# Editing a minibinder against Coemansia rad7

The target is the UV-damaged DNA-binding protein rad7 from an unclassified Coemansia, or possibly one domain of it.

Target sequence: MAAFFARRNGFTRVDLGRCYMLTDNAVQELVRHSGATLRHLSLNSVDDSLTQNGLLALAGQMFEQCVGGKEPRLAEQTLGCVGLEVLDVSWVRSTTDNVLETVVSQCKRLASISVYGCGSVSAFAPVRPGLKYVGRECDTL

Starting minibinder: SSLRARLAGPKSEALAKELVEIGREVFAQKDPAAALEEALGIIEKIAAENGVEVYLPSENGYPFLIKATPDTLTVKPLN

Computed backbone of the complex, before any changes:
């Protein structure tokens, strides 16, 4: 999938829900080549193969794969998904308030983030006028 | 349960046949990730302004949906 995203640009709407083979590198290539145009992204239930580093790619943070067993290093910072309006990370359990702080800070057009099943997203998730969390547990009471 | 690719023209028809063959390979329990990568490679060649919709069986018998236009992409298992 990474090679496919590297050869195409201009994606506006991408739905990869339950695509269990999706990697951090595939998300990085999607953002590298389509981040400027992307308005809607679903990564719903992409839990096992996608780490926090794949989510941070939406903010333009591009981590390289570790060589020799060391932790990945930030290799590049891009603008990220500056026009992203709708993000679905429901059941992506690596989603935290800290990850969202980075993503929301860079993706200034975000209006909706779906977080069903994200137990590490709390009432302290970042706030901004016009930003709505969908499926956040603290909002159901 | 047949594979579907809605394309126009003779070039698109040949590519639709390739997508059908990939669907049969996935149904034979080949690696779904490799089959998906091959199907995406064919979709890239199509340059289809009308879009493409393909159902590829996964290893557990549920199909993968691939739905692509020049600016949109859906890739997910259906179950």

Every structure and outcome here is a computed prediction, and none has been checked by experiment.

## Candidate 1

With p.Ile66Met, the modelled interface deteriorates. The binder's Ile66 lies in strand 2 and has no steady target contact, yet the variant cannot be placed confidently on the target. Contacts don't explain this, though methionine may support the strand less well than β-branched isoleucine.

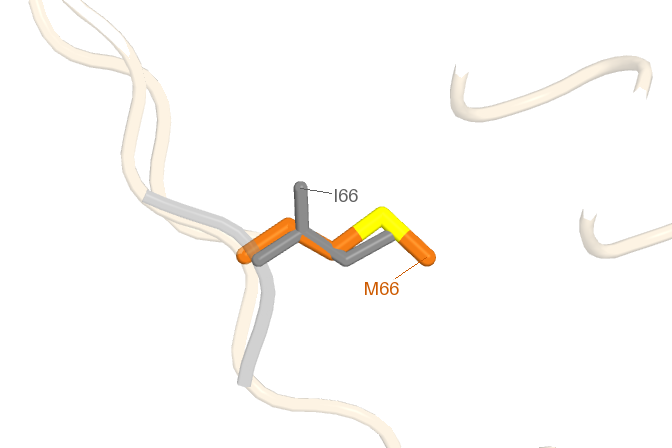
The p.Ile66Met site, with the old side chain gray and the new one orange; target residues, blue in these close-ups, are too distant to appear. Only one of the repeated predictions is pictured each time, with dashes for its possible hydrogen bonds; the text goes by what most predictions agree on, which may be fewer bonds.

## Candidate 2

The pair p.Ala33Ser + p.Val75Met also makes the modelled interface deteriorate. In the parent sequence, Ala33 in helix 2 rests against the target's Met21, while Val75 in strand 3 pairs its backbone with target Asp15 and nestles against Leu16 and Cys19. No reliable pose remains. Either serine's polarity or methionine's length could upset these nonpolar contacts.

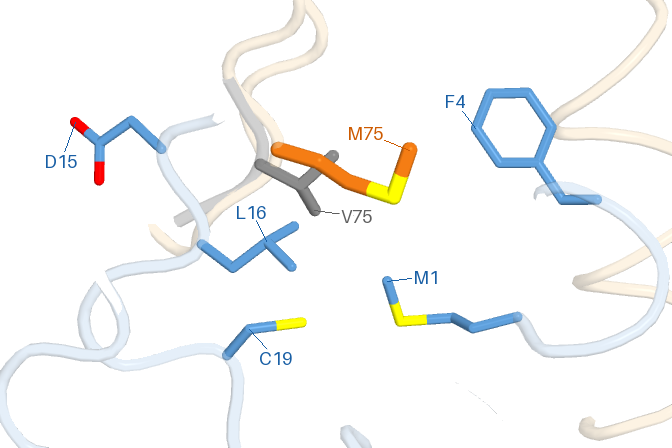
The p.Val75Met edit beside target Met1, Phe4, Asp15, Leu16 and Cys19.

## Candidate 3

Next comes p.Leu36Lys + p.Lys76Asn, and the modelled interface deteriorates. Leu36 in the binder's helix 2 lies against target Met21, and Lys76 in strand 3 forms a salt bridge with target Asp15. The variant's placement is uncertain. It puts a charge into a greasy contact and removes an ion pair, and this candidate cannot separate the two effects.

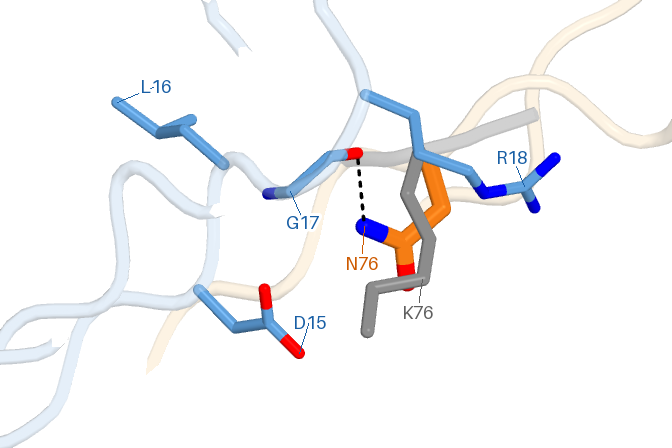
The p.Lys76Asn edit with target Asp15, Leu16, Gly17 and Arg18.

## Candidate 4

The edit p.Pro70Lys leaves the modelled interface essentially unchanged. Proline and lysine at this binder loop position both hydrogen-bond to target Arg8 through their backbone, which probably explains why the side chain matters little. The parent sequence keeps proline.

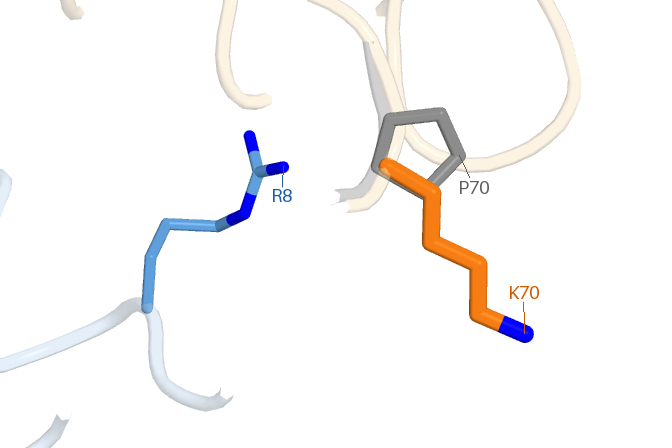
The p.Pro70Lys edit next to target Arg8.

## Candidate 5

Under p.Leu40Glu + p.Asn79Ser, the modelled interface deteriorates. The binder's Leu40, in helix 2, sits against target Met1 and Phe4, and its terminal Asn79 hydrogen-bonds to target Arg18. The variant finds no convincing pose. A carboxylate is a poor partner for methionine and phenylalanine, although the shorter side chain at 79 may contribute too.

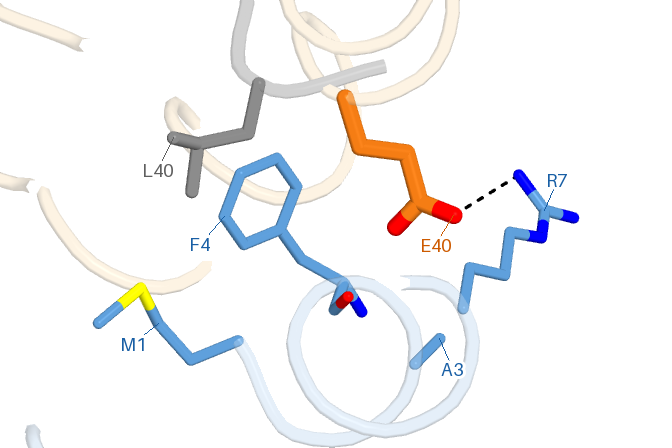
The p.Leu40Glu edit facing target Met1, Ala3, Phe4 and Arg7.

## Candidate 6

After p.Leu73Ile, the modelled interface holds about level. This residue in the binder's strand 3 keeps its backbone hydrogen bonds with target Arg13 and Asp15. Its side chain still meets target Phe4 and Phe11, but trades Phe5 for Val14. The hydrophobic patch seems to accept either isomer, and leucine stays.

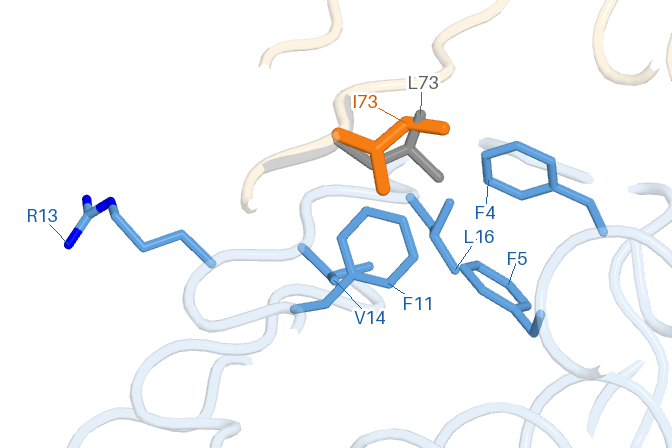
The p.Leu73Ile edit among target Phe4, Phe5, Phe11, Arg13, Val14 and Leu16.

## Candidate 7

With p.Glu38Arg + p.Lys76Asn, the modelled interface improves. Binder position 38, in helix 2, has no steady target contact before or after. At 76, the salt bridge gives way to hydrogen bonds with target Asp15 and the backbone of Gly17, a job suited to a short amide.

Neither edit is isolated, but the salt bridge appears dispensable, which casts suspicion on Lys36 in candidate 3. Both edits enter the parent sequence.

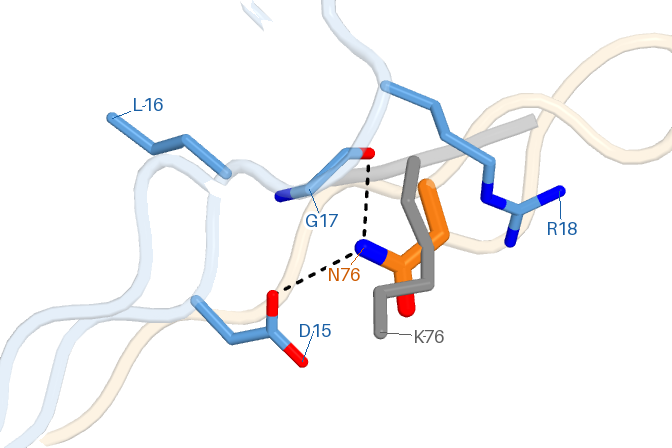
The p.Lys76Asn edit alongside target Asp15, Leu16, Gly17 and Arg18.

## Candidate 8

The single edit p.Leu40Pro makes the modelled interface deteriorate sharply. The binder's leucine covers target Met1 and Phe4, whereas the proline variant has no dependable pose. Proline offers less nonpolar reach and lacks the backbone NH that a helix needs, so it probably harms both the contact and helix 2 itself.

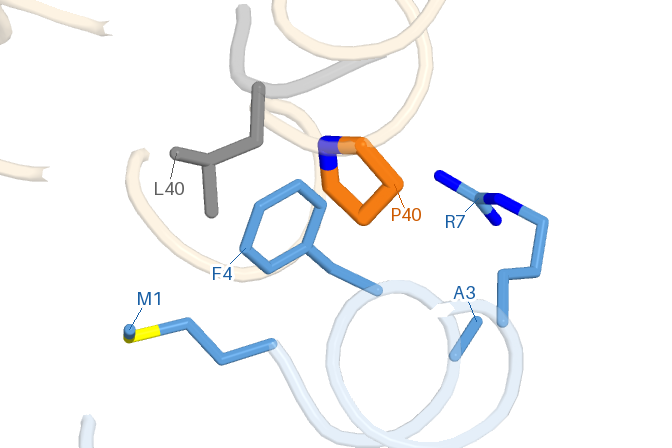
The p.Leu40Pro variant laid onto the earlier pose, near target Met1, Ala3, Phe4 and Arg7.

## Candidate 9

For p.Tyr55Phe + p.Lys67Val, the modelled interface deteriorates severely. Neither Tyr55 in the binder's strand 1 nor Lys67 in strand 2 touches the target steadily, yet the variant cannot be docked with confidence. The contacts offer no explanation; losing a hydroxyl or a charge may affect the binder's own sheet.

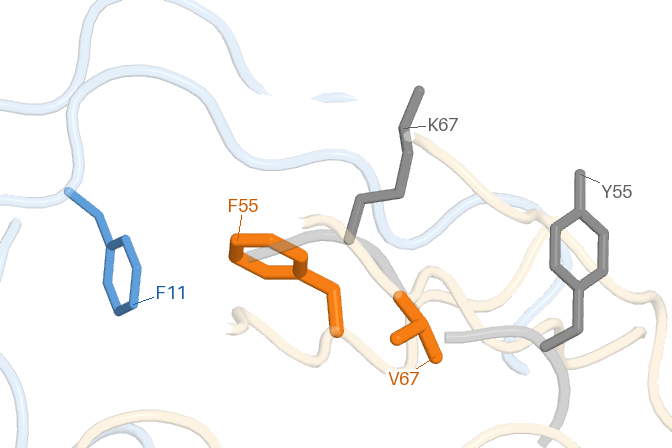
The p.Tyr55Phe + p.Lys67Val variant laid onto the earlier pose, with target Phe11.

## Candidate 10

Introducing p.Pro10Ile + p.Leu15Gln improves the modelled interface. Binder positions 10, in a loop, and 15, in helix 1, have no lasting target contact in either version. Elsewhere, binder Glu44 gains packing against target Arg7, and binder Pro77 against target Tyr20. The benefit looks indirect and cannot be assigned to one edit. Both are carried forward.

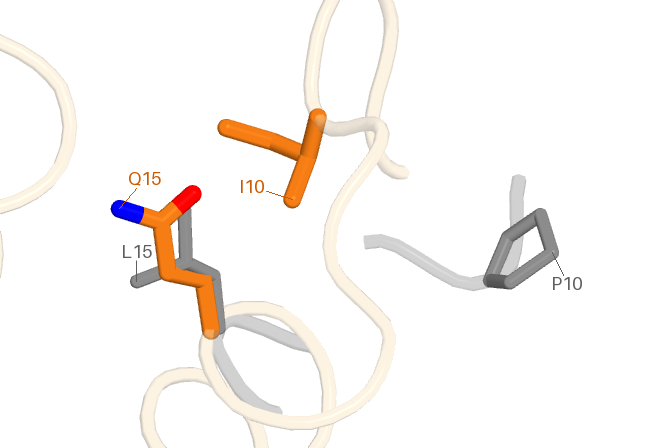
The p.Pro10Ile + p.Leu15Gln edits, with the old binder laid onto the new pose and no target residue close enough to draw.

## Candidate 11

The modelled interface deteriorates steeply with p.Leu40Arg + p.Glu44Asp. In the parent sequence's helix 2, Leu40 contacts target Met1 and Phe4, while Glu44 lies against target Phe4 and Arg7 and forms a salt bridge with the latter. No trustworthy pose survives. Arginine brings charge to a nonpolar patch, and aspartate may be too short to replace glutamate; either could be responsible.

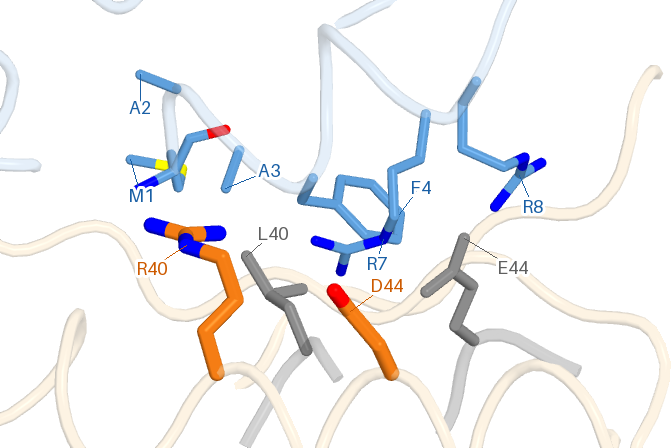
The p.Leu40Arg + p.Glu44Asp variant laid onto the earlier pose, near target Met1, Phe4, Arg7 and Arg8.

## Candidate 12

On its own, p.Gln29Thr causes the modelled interface to deteriorate. The binder's Gln29, in a loop, only grazes target Tyr20, and threonine makes no steady contact. So faint a contact is a thin explanation, and a β-branched residue may also suit the loop less well.

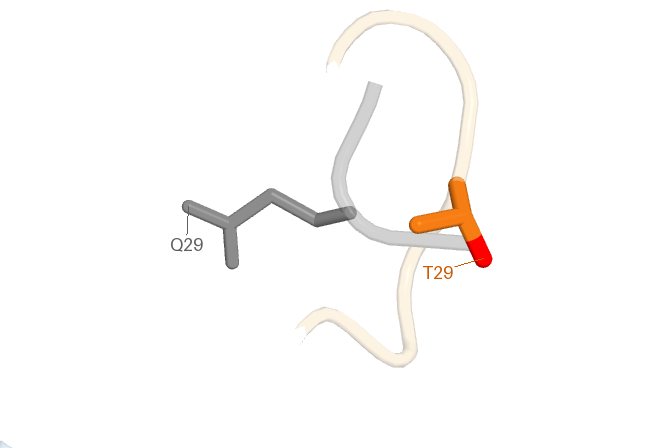
The p.Gln29Thr edit, with the old binder laid onto the new pose and no target residue within drawing range.

## Candidate 13

With p.Glu37Val, the modelled interface deteriorates dramatically. Glu37 in the binder's helix 2 hydrogen-bonds to the backbone of target Met1, Ala2, Ala3 and Phe4, and leans on Met1 and Ala3. Its carboxylate probably caps the exposed NH groups at the start of the target's helix, which valine cannot do.

The pose shifts, with Val37 meeting target Glu29 and binder Phe64 reaching target Cys19. Binder Leu36 and Leu40 lose target Met1, and binder Pro32 loses target Tyr20.

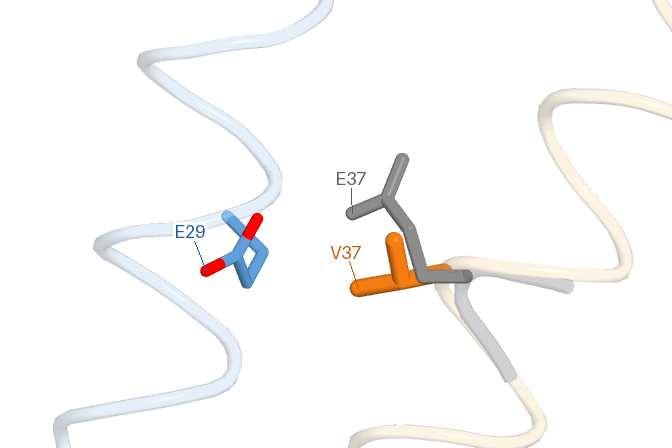
The p.Glu37Val edit and target Glu29, with the old binder laid onto the new pose.

## Candidate 14

Combining p.Leu40Thr + p.Pro70Leu, the modelled interface deteriorates by a wide margin. The parent sequence has Leu40 against target Met1 and Phe4 and the backbone of Pro70 bonded to target Arg8; the variant has no credible pose. Since position 70 tolerates lysine, the smaller, more polar threonine at 40 is the likelier cause, though leucine at 70 is untested alone.

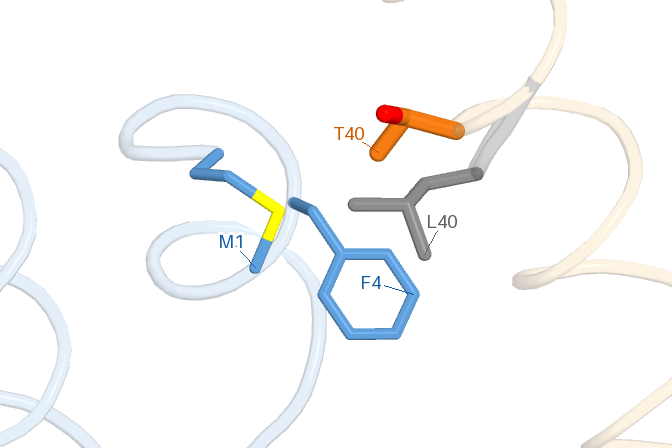
The p.Leu40Thr edit opposite target Met1 and Phe4.

## Candidate 15

The edit p.Asp71Asn improves the modelled interface. This binder loop residue keeps its backbone hydrogen bonds to target Thr12, while its side chain switches from bonding with Thr12 to bonding with the backbone of target Gly10. Asparagine can donate a hydrogen bond to a carbonyl, which charged aspartate cannot, and that plausibly explains the gain. Asn71 joins the parent sequence.

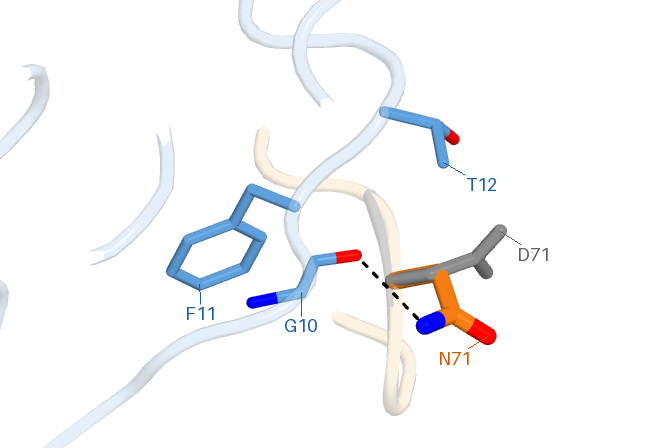
The p.Asp71Asn edit with target Gly10, Phe11 and Thr12.

## Candidate 16

With p.Tyr55Phe + p.Asn71Asp, the modelled interface deteriorates heavily. Binder Asp71 returns to side-chain bonding and packing with target Thr12, giving up the bond to Gly10. Position 55 remains out of steady contact, and binder Glu44 picks up target Arg8. The reversal undoes candidate 15, but Phe55 may add to the loss.

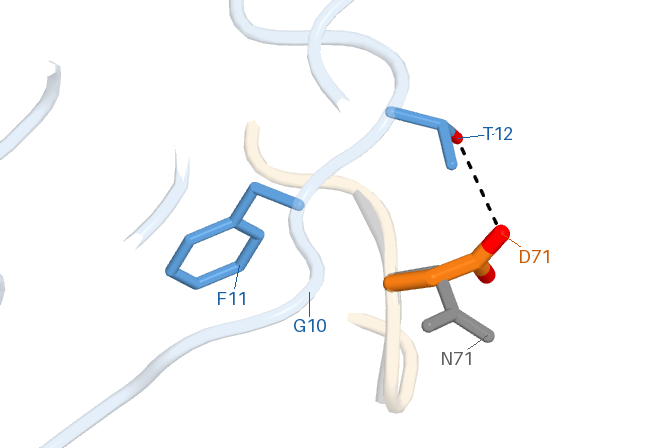
The p.Asn71Asp edit beside target Gly10, Phe11 and Thr12.

## Candidate 17

A large deterioration of the modelled interface follows p.Tyr55Phe + p.Ile66Met. Neither binder strand position holds a target contact before or after, but helix 2 is affected: Ala33 loses target Met21, and Glu37 loses its packing on target Met1 and its bond to the backbone of Ala2. Changes within the binder's sheet may alter how that helix is presented.

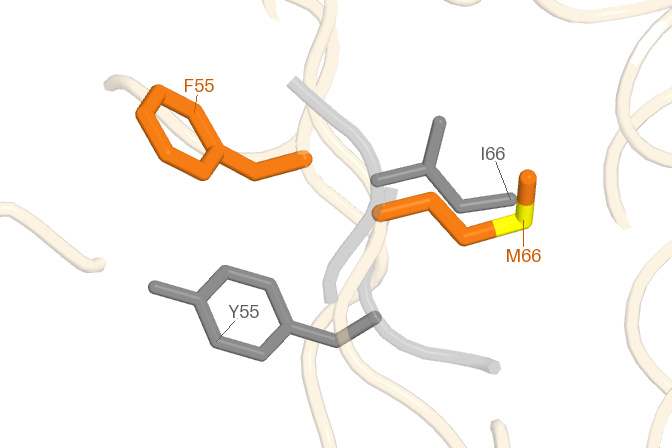
The p.Tyr55Phe + p.Ile66Met edits, with the old binder laid onto the new pose and no target residue near enough to show.

## Candidate 18

Under p.Tyr55Phe + p.Leu65Ile, the modelled interface deteriorates. These residues in the binder's strands 1 and 2 have no steady target contact in either form. Binder Glu44 moves its packing from target Arg7 to Arg8, and binder Thr69 loses its backbone hydrogen bond to Arg8. Any effect of the two conservative swaps is presumably indirect.

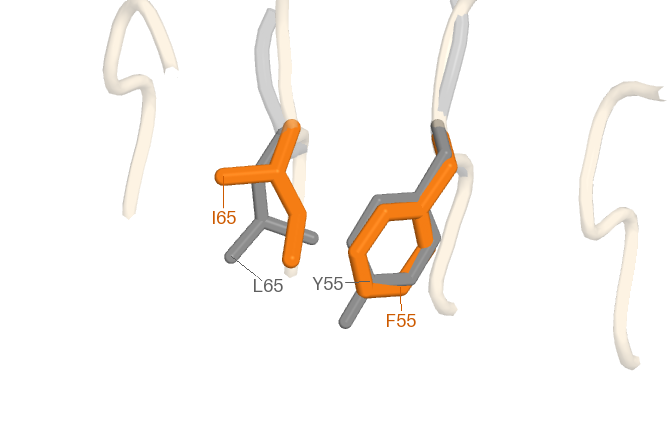
The p.Tyr55Phe + p.Leu65Ile edits, with no target residue close enough to draw.

## Candidate 19

With p.Gln29Thr + p.Tyr55Phe, the modelled interface deteriorates greatly. Neither binder position makes steady contact, before or after. Binder Glu44 gains target Arg8, while binder Glu37 loses its bond to the backbone of target Ala2. Thr29 alone costs less, albeit in an earlier parent sequence, which suggests that the tyrosine hydroxyl matters.

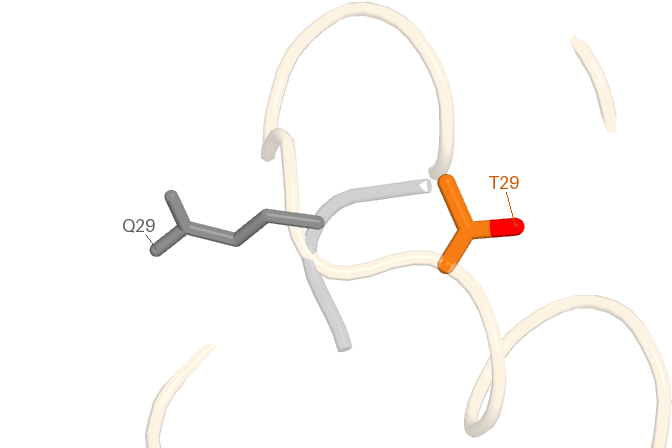
The p.Gln29Thr edit, with the old binder laid onto the new pose and no target residue in range.

## What the predictions favor

The best design is candidate 15, carrying p.Pro10Ile + p.Leu15Gln + p.Glu38Arg + p.Asp71Asn + p.Lys76Asn. Its modelled interface is confidently predicted and greatly improved over the start.

Final sequence: SSLRARLAGIKSEAQAKELVEIGREVFAQKDPAAALERALGIIEKIAAENGVEVYLPSENGYPFLIKATPNTLTVNPLN

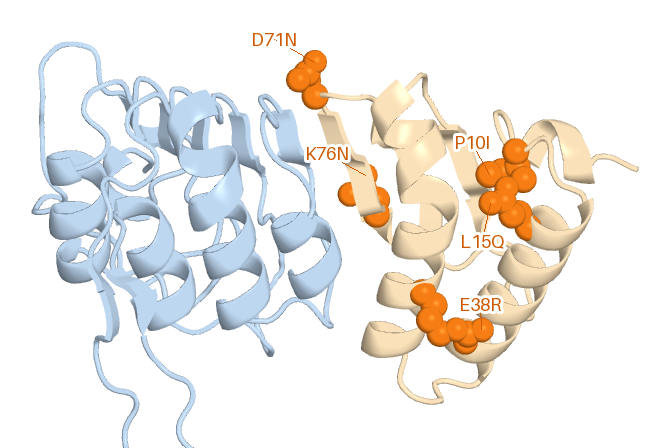
The final complex, with the target pale blue, the binder pale orange and side chains that differ from the start as orange spheres.

The predictions favor a binder that grips the target's N-terminal region with a helix and a strand. On helix 2, Glu37 supplies a carboxylate for the backbone of target residues 1 to 4, Leu40 gives nonpolar cover to target Met1 and Phe4, and Glu44 pairs with target Arg7. Binder Ala33 and Phe64 add hydrophobic contact with target Met21, as Leu36 does with Met1.

Strand 3 pairs its backbone with target Arg13 and Asp15. Here the models favor leucine or isoleucine at binder position 73 for the target's phenylalanine patch, and retain Val75 against target Leu16 and Cys19. Asparagine suits position 71, reaching the backbone of target Gly10, and fits at 76, beside target Asp15 and Gly17. Position 70 works through its backbone and accepts proline or lysine.

The predictions argue against valine at binder position 37 and against proline, charged or small polar residues at 40, though only proline is tested alone there. They also favor keeping the binder's Gln29, Ile66 and probably Tyr55, despite their lack of steady target contact: every candidate with Phe55 deteriorates, always alongside another edit.